# Fitting a minibinder to GreA

How can a helix grip a surface where greasy side chains sit among acidic groups and loop backbone? It has to cover the nonpolar parts without cutting polar atoms off from water and leaving them unpartnered. That was the problem posed by this site on the transcription elongation factor GreA from Candidatus Berkelbacteria.

The target sequence: MMEEIILTDSGREKLEAELVKLKNEDLKEVAEQIKSARELGDLSENADYHQAREKQAFIAGKIAEIEYKLSHGRMADKKGGGGVVAIGSHVILKSTDGEEEYDIVGATEADPLAGKISVSSPIAKAIMGHKSGDKVEVETPAGEQKFKIKKIT

The starting binder, 70 residues in three helices: GKSRKEIIEEYYPMALRLFGALLALSNLDASPEEMAEIKEKLRKIAAEAKSKKDVKRMVKAEFIKFEASQ

The two are predicted to dock like this:
Amino acid sequence: MMEEIILTDSGREKLEAELVKLKNEDLKEVAEQIKSARELGDLSENADYHQAREKQAFIAGKIAEIEYKLSHGRMADKKGGGGVVAIGSHVILKSTDGEEEYDIVGATEADPLAGKISVSSPIAKAIMGHKSGDKVEVETPAGEQKFKIKKIT
Amino acid sequence: GKSRKEIIEEYYPMALRLFGALLALSNLDASPEEMAEIKEKLRKIAAEAKSKKDVKRMVKAEFIKFEASQ
């Protein structure tokens, strides 16, 4: 039984970008490293050559892994396409101190300083299922935080 | 313009709201002892910041330190 691979839009985009870099930059770079190492002499004792060949194999394996995920992955059920906040939504939240943009993601993808907030975070829980224009309040150790949902995409 | 006391009174609540927002965006919590330490640092930020933009930058840096200590 094959385990199902679940992708978000952002997860798929990251894999696609990584794949492009591996194929168009990293693989070409290592091919040049192999070529340069061969020009330096006896290949059997050339540490640079052997390291480059190992890197080439690693890159090829990574490409295969990513291609497998993209071919066999399924897009997560989501989105607030009906005008409500859901996992996979991109939101603009307004507070007293300005506006911030966030992607609502799963816990493993979370990086709050990069604008990726976990669906389990206090803010995500408070805004989930709400629509543009709604106001929410979130209690934290630093006090109550108030936000207005300005936009959902 | 504004006295140093007036500036701190403006910037400290902003710093506290910004740090609280960062806590609410994360699954991190702070004990009463940790929050007391954080508030002390936020007061220093309020006293030292040159602008509201500077407050935001300094509060984010402080949150990064707190996150790393968890």

All structures were computed, and each effect reflects a prediction model's assessment of the interface rather than a measurement.

At the start, the binder's first helix lay against the target's Tyr102, Ile117 and Ile123 and the loop carrying Pro141 and Ala142. Binder Arg17 formed a salt bridge with target Asp97, while binder Ile64, in the third helix, rested on target Leu113. A script chose the mutations, applying each step to the best design so far.

Step 1. Once A61E was made, the predicted interaction with the target was essentially preserved. This third-helix position had no lasting contact with GreA as either alanine or glutamate, so the new charge probably faced water. The starting design stayed in place.

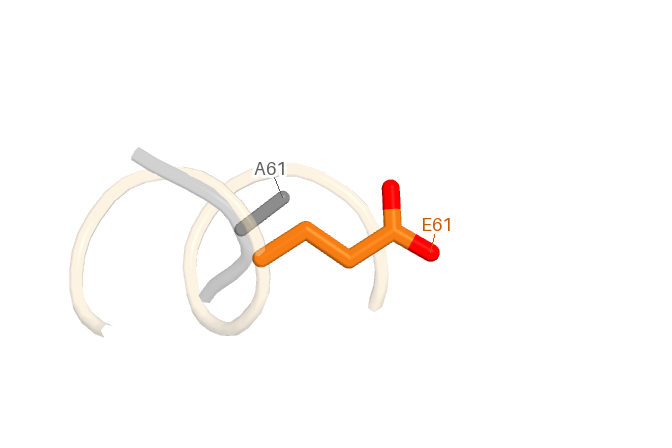
A61E, with the old side chain gray and the new one orange; target residues, blue in these close-ups, are too distant to appear here. Dashes in these pictures mark polar contacts in a single prediction; some don't hold up in repeat predictions, and the text doesn't count them.

Step 2. Together, G20N and I64T greatly destabilized the modelled complex. Binder Gly20 had grazed target Thr140, Ala142 and Gln145, and Ile64 had covered target Leu113. The variant could not be placed reliably. Asparagine may have crowded a tight spot, or threonine may have offered too little nonpolar surface. Both were dropped.

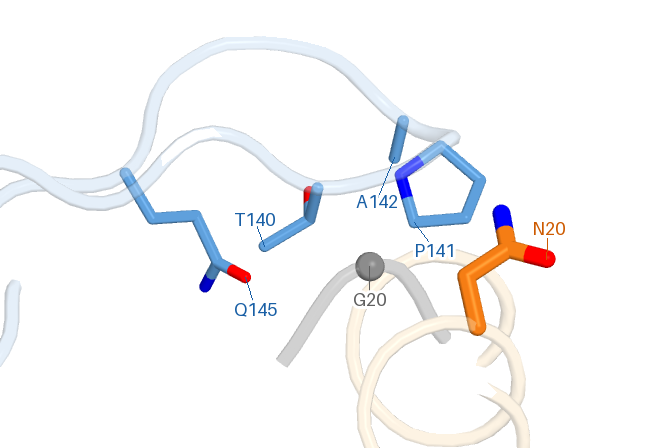
G20N beside target Thr140, Pro141, Ala142 and Gln145.

Step 3. The takeaway for M14I with L16E: predicted binding deteriorated. In the first helix, Met14 had brushed target Asp97 and Leu16 had leaned on target Ala142. No dependable arrangement emerged afterward. A carboxylate against alanine's methyl group is a plausible cost, although the change at position 14 could also have contributed. Neither was kept.

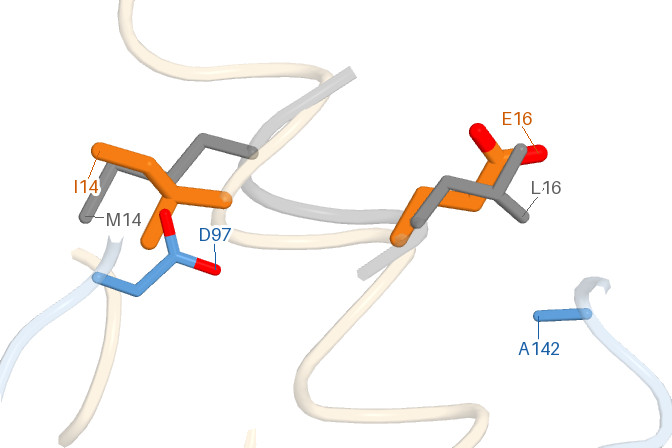
L16E and M14I with target Asp97 and Ala142.

Step 4. Next came A21P, and expected affinity worsened. Binder Ala21 had sat just within reach of target Ile123, Gln145 and Phe147, but the variant's position on GreA was uncertain. Proline lacks the amide hydrogen that helical hydrogen bonding needs, so it may have distorted the first helix. Alanine stayed.

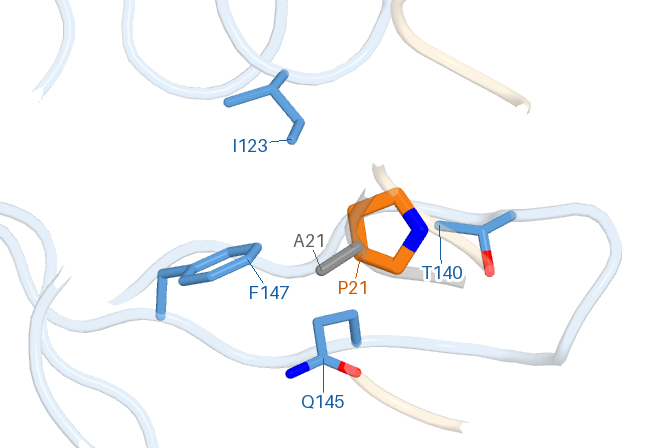
A21P near target Ile123, Thr140, Gln145 and Phe147.

Step 5. Once L23F was made, the computed interaction was greatly strengthened. Leucine at this first-helix position had met target Pro141, whereas phenylalanine covered Thr140 as well. Aromatic rings stack well on proline, and the broader face probably suited this loop. Nearby, binder Leu18 settled against target Asp97, binder Ala21 reached target Phe147, and binder Ala24 shifted its packing from target Ile123 to Val138. This became the best design so far.

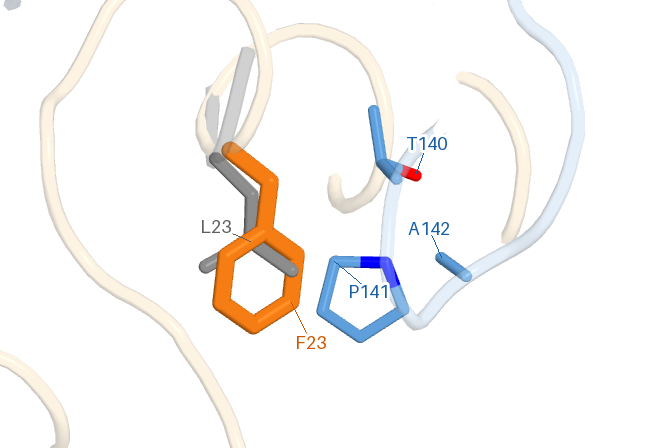
L23F with target Thr140, Pro141 and Ala142.

Step 6. The outcome of A21T with K60R was a more stable modelled complex. Binder Thr21 kept alanine's contact with target Phe147. In the third helix, Lys60 had only skimmed target Leu113, while arginine lay against it and hydrogen-bonded to its backbone. That suggests a reason for the gain, but neither mutation was tested alone. Both were carried forward.

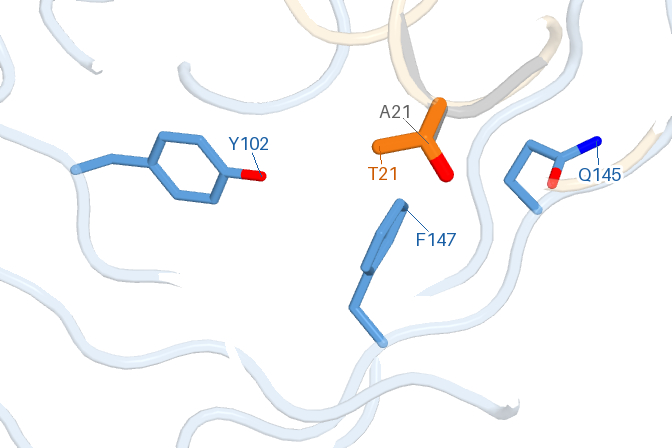
A21T among target Tyr102, Gln145 and Phe147.

Step 7. For A24E with N27Y, the takeaway was that predicted binding deteriorated sharply. Binder Ala24 had nestled against target Val138 and shared a backbone hydrogen bond with Ile123, while binder Asn27, in the following loop, had hydrogen-bonded to target Ser120. The variant had no trustworthy placement. Either larger side chain might have obstructed this close approach, and the pair was discarded.

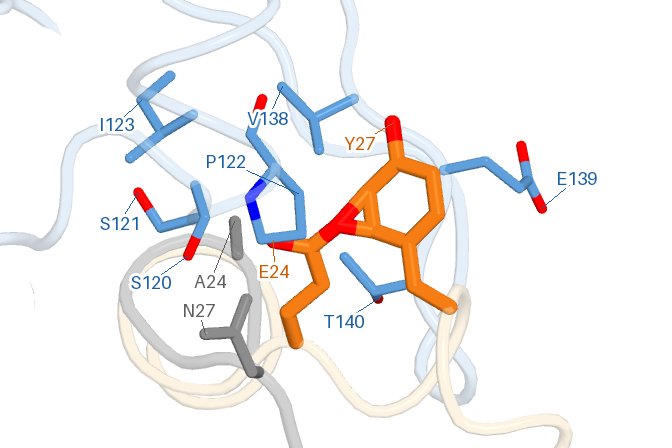
A24E and N27Y laid onto the earlier design's pose, with target Ser120 to Ile123 and Val138 to Thr140.

Step 8. With F23L, computed affinity worsened. Binder Phe23 had by now spanned target Thr140, Pro141 and Ala142, and leucine held only Pro141. Binder Ala24 also slid back from target Val138 to Ile123. This reversal supported the idea that the ring both covered the loop and influenced how the helix sat. Phenylalanine was retained.

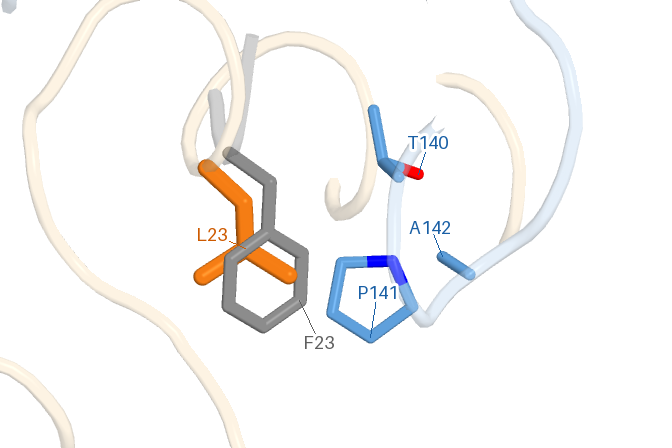
F23L with target Thr140, Pro141 and Ala142.

Step 9. Once F23V, L25M, S26L and D29H were made, the predicted interaction was severely undermined. Binder Val23 reached only Pro141 of the target loop. Met25 kept leucine's contacts with target Tyr102, Ile117 and Ile123 and added Pro112, which binder Leu26 also met, while His29 lost aspartate's faint touch on target Pro141. Binder Ala24 lost both its backbone bond to target Ile123 and its contact with Val138. Removing the ring probably contributed, though the effects could not be separated. All were dropped.

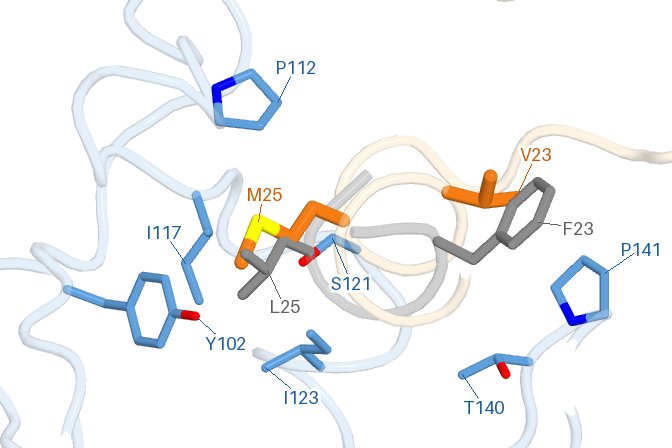
L25M and F23V with target residues including Tyr102, Pro112, Ile117, Ile123 and Pro141.

Step 10. E37D left the modelled complex about as stable as before. Neither acid at this second-helix position engaged GreA consistently, so shortening the side chain had little to disturb. It was not adopted.

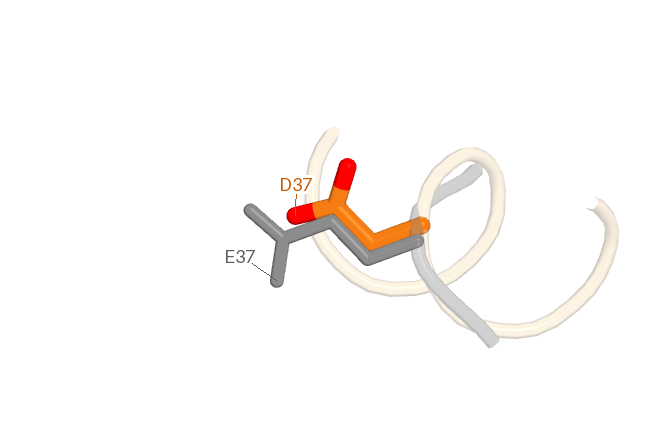
E37D, with no target residue near enough to draw.

Step 11. The takeaway for S26T, N27G, A47V and E48K: predicted binding improved. Binder Thr26 rested on target Pro112, which serine had only grazed, plausibly thanks to its extra methyl group. Gly27 gave up asparagine's hydrogen bond to target Ser120 and lightly touched Pro122, perhaps letting the binder's loop turn more easily. Positions 47 and 48, in the second helix, made no steady contact before or after. No mutation could be credited individually, and all four entered the best design so far.

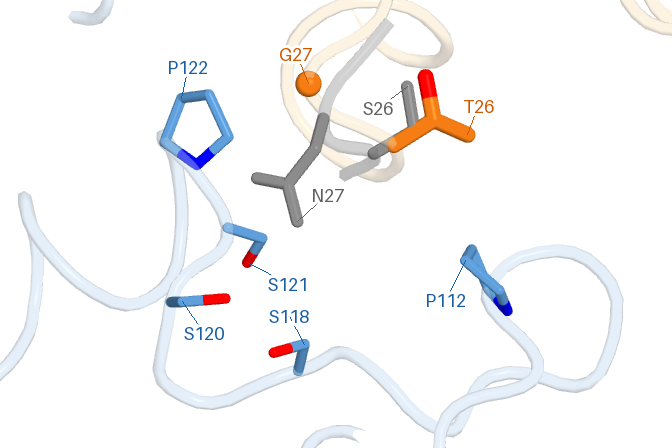
S26T and N27G with target Pro112, Ser118, Ser120, Ser121 and Pro122.

Step 12. After L16V, expected affinity was roughly maintained. Binder Leu16 had pressed on target Ala142, and the shorter valine scarcely reached it. Close packing there therefore seemed dispensable, suggesting that the loss in step 3 owed more to the charge or to M14I. Leucine stayed.

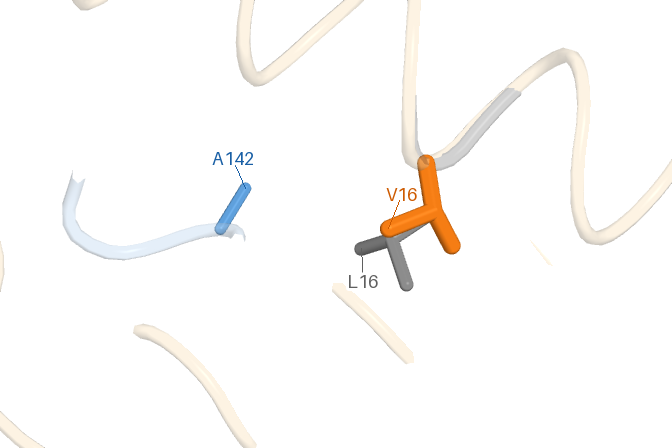
L16V beside target Ala142.

Step 13. Once T21N and F23Q were made, the computed interaction was badly undermined. Binder Asn21 only brushed target Phe147, where threonine had packed, and Gln23 held target Pro141 without Thr140 or Ala142. Binder Ala24 moved against target Thr140, losing Val138 and its backbone bond to Ile123. Polar amides were probably poor partners for these largely nonpolar surfaces, and new contacts from binder Arg17 and Lys56 did not compensate. Neither mutation was kept.

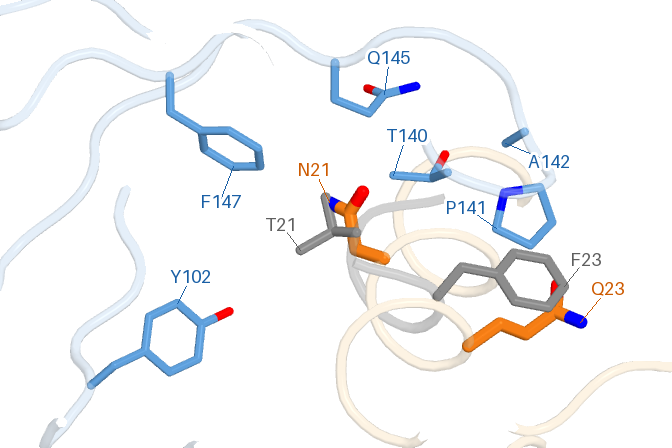
F23Q and T21N with target Tyr102, Thr140 to Ala142, Gln145 and Phe147.

Step 14. The outcome of E34Q was a modelled complex of much the same stability. This second-helix residue had no persistent partner on GreA with or without its charge, and the best design so far kept glutamate.

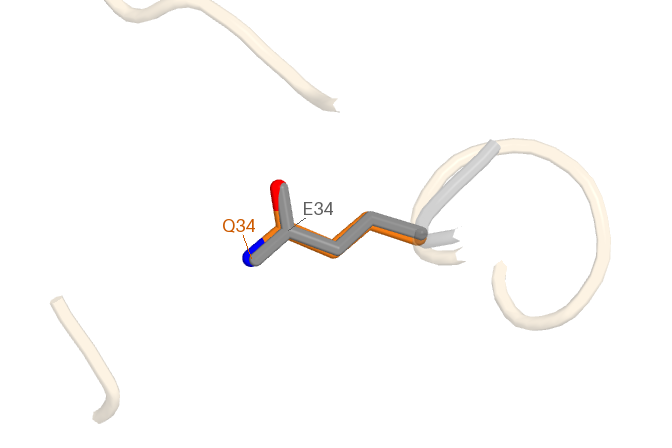
E34Q, with no target residue within drawing range.

Step 15. For L18G with A24K, predicted binding deteriorated steeply. Binder Gly18 lost leucine's light contact with target Asp97. Lys24 kept the backbone bond to target Ile123, lay along Pro122, Ile123, Val138 and Thr140, and hydrogen-bonded to the backbone of Glu139. However, binder Phe23 lost target Thr140 and Ala142, and binder Thr21 traded packing on target Phe147 for a hydrogen bond to Gln145. Lysine may have gained its contacts at its neighbours' expense, or glycine may have loosened the helix. Both were rejected.

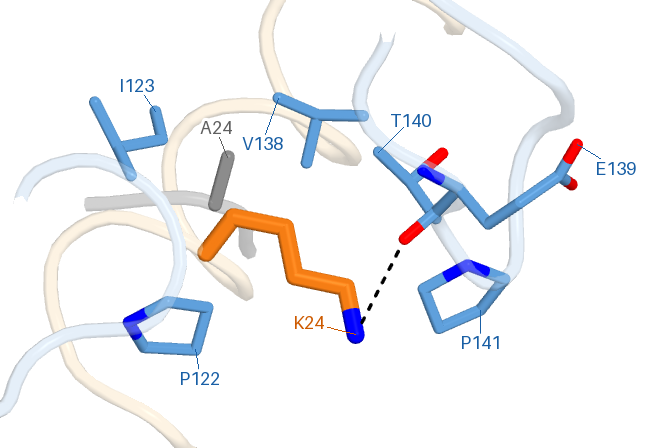
A24K with target Pro122, Ile123 and Val138 to Pro141.

Step 16. T21A, F23L, G27N and R60K restored starting residues, and expected affinity worsened greatly. Binder Ala21 still met target Phe147, and Asn27 bonded to the backbone of target Ser120 while leaning on Pro122. But binder Leu23 covered only target Pro141, and Lys60 let go of target Leu113. Those losses were consistent with steps 6 and 8, though their shares were unknown. The reversions were discarded.

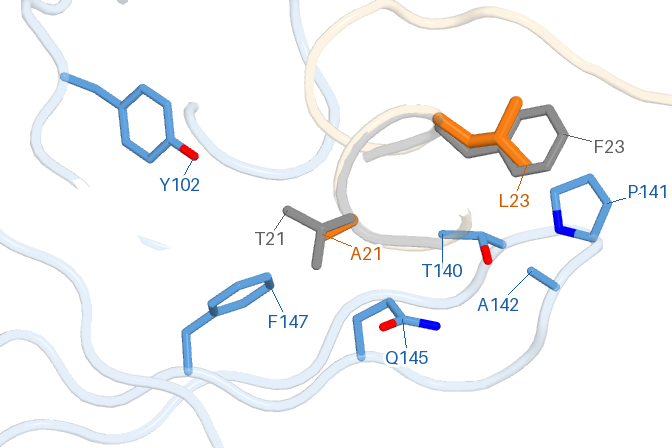
F23L and T21A with target Tyr102, Thr140 to Ala142, Gln145 and Phe147.

The best design overall came from step 11. It carried A21T, L23F, S26T, N27G, A47V, E48K and K60R, had a confidently modelled interface, and was predicted to bind far better than the start.

Its sequence: GKSRKEIIEEYYPMALRLFGTLFALTGLDASPEEMAEIKEKLRKIAVKAKSKKDVKRMVRAEFIKFEASQ

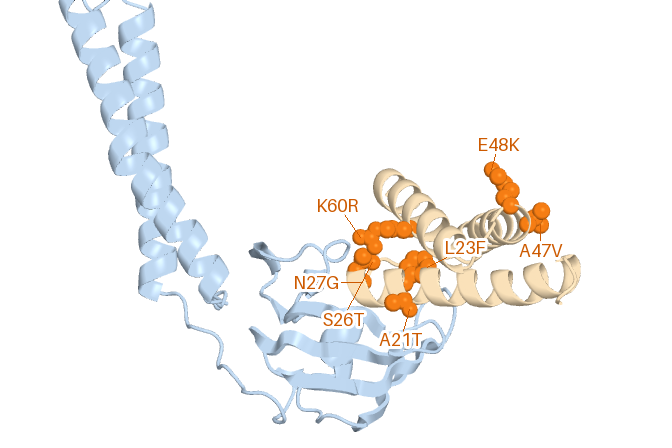
The final complex, with the target pale blue, the binder pale orange and side chains that differ from the start as orange spheres.

The predictions favored a binder whose first helix carried most of the interface. The clearest preference was for phenylalanine at position 23, spread over target Thr140, Pro141 and Ala142. Around it, the favored design had a small Ala24, bonded to the backbone of target Ile123 and tucked against Val138, a compact Thr21 on target Phe147, and a nonpolar Leu25 on target Tyr102, Ile117 and Ile123.

Support came from binder Thr26 on target Pro112, followed by a flexible Gly27, and from binder Arg60 and Ile64 on target Leu113, although these positions were only varied in combinations. Binder Arg17 and Lys56, never mutated, supplied positive charges for target Asp97 and Glu100.

The predictions disfavored proline at binder position 21 and smaller or polar replacements for Phe23. Combined mutations also suggested caution with bulk at positions 20 and 24, charge at 16 and 24, and glycine at 18. Single changes away from the interface made little difference, and new contacts did not rescue variants that lost their hold on the target's Pro141 loop.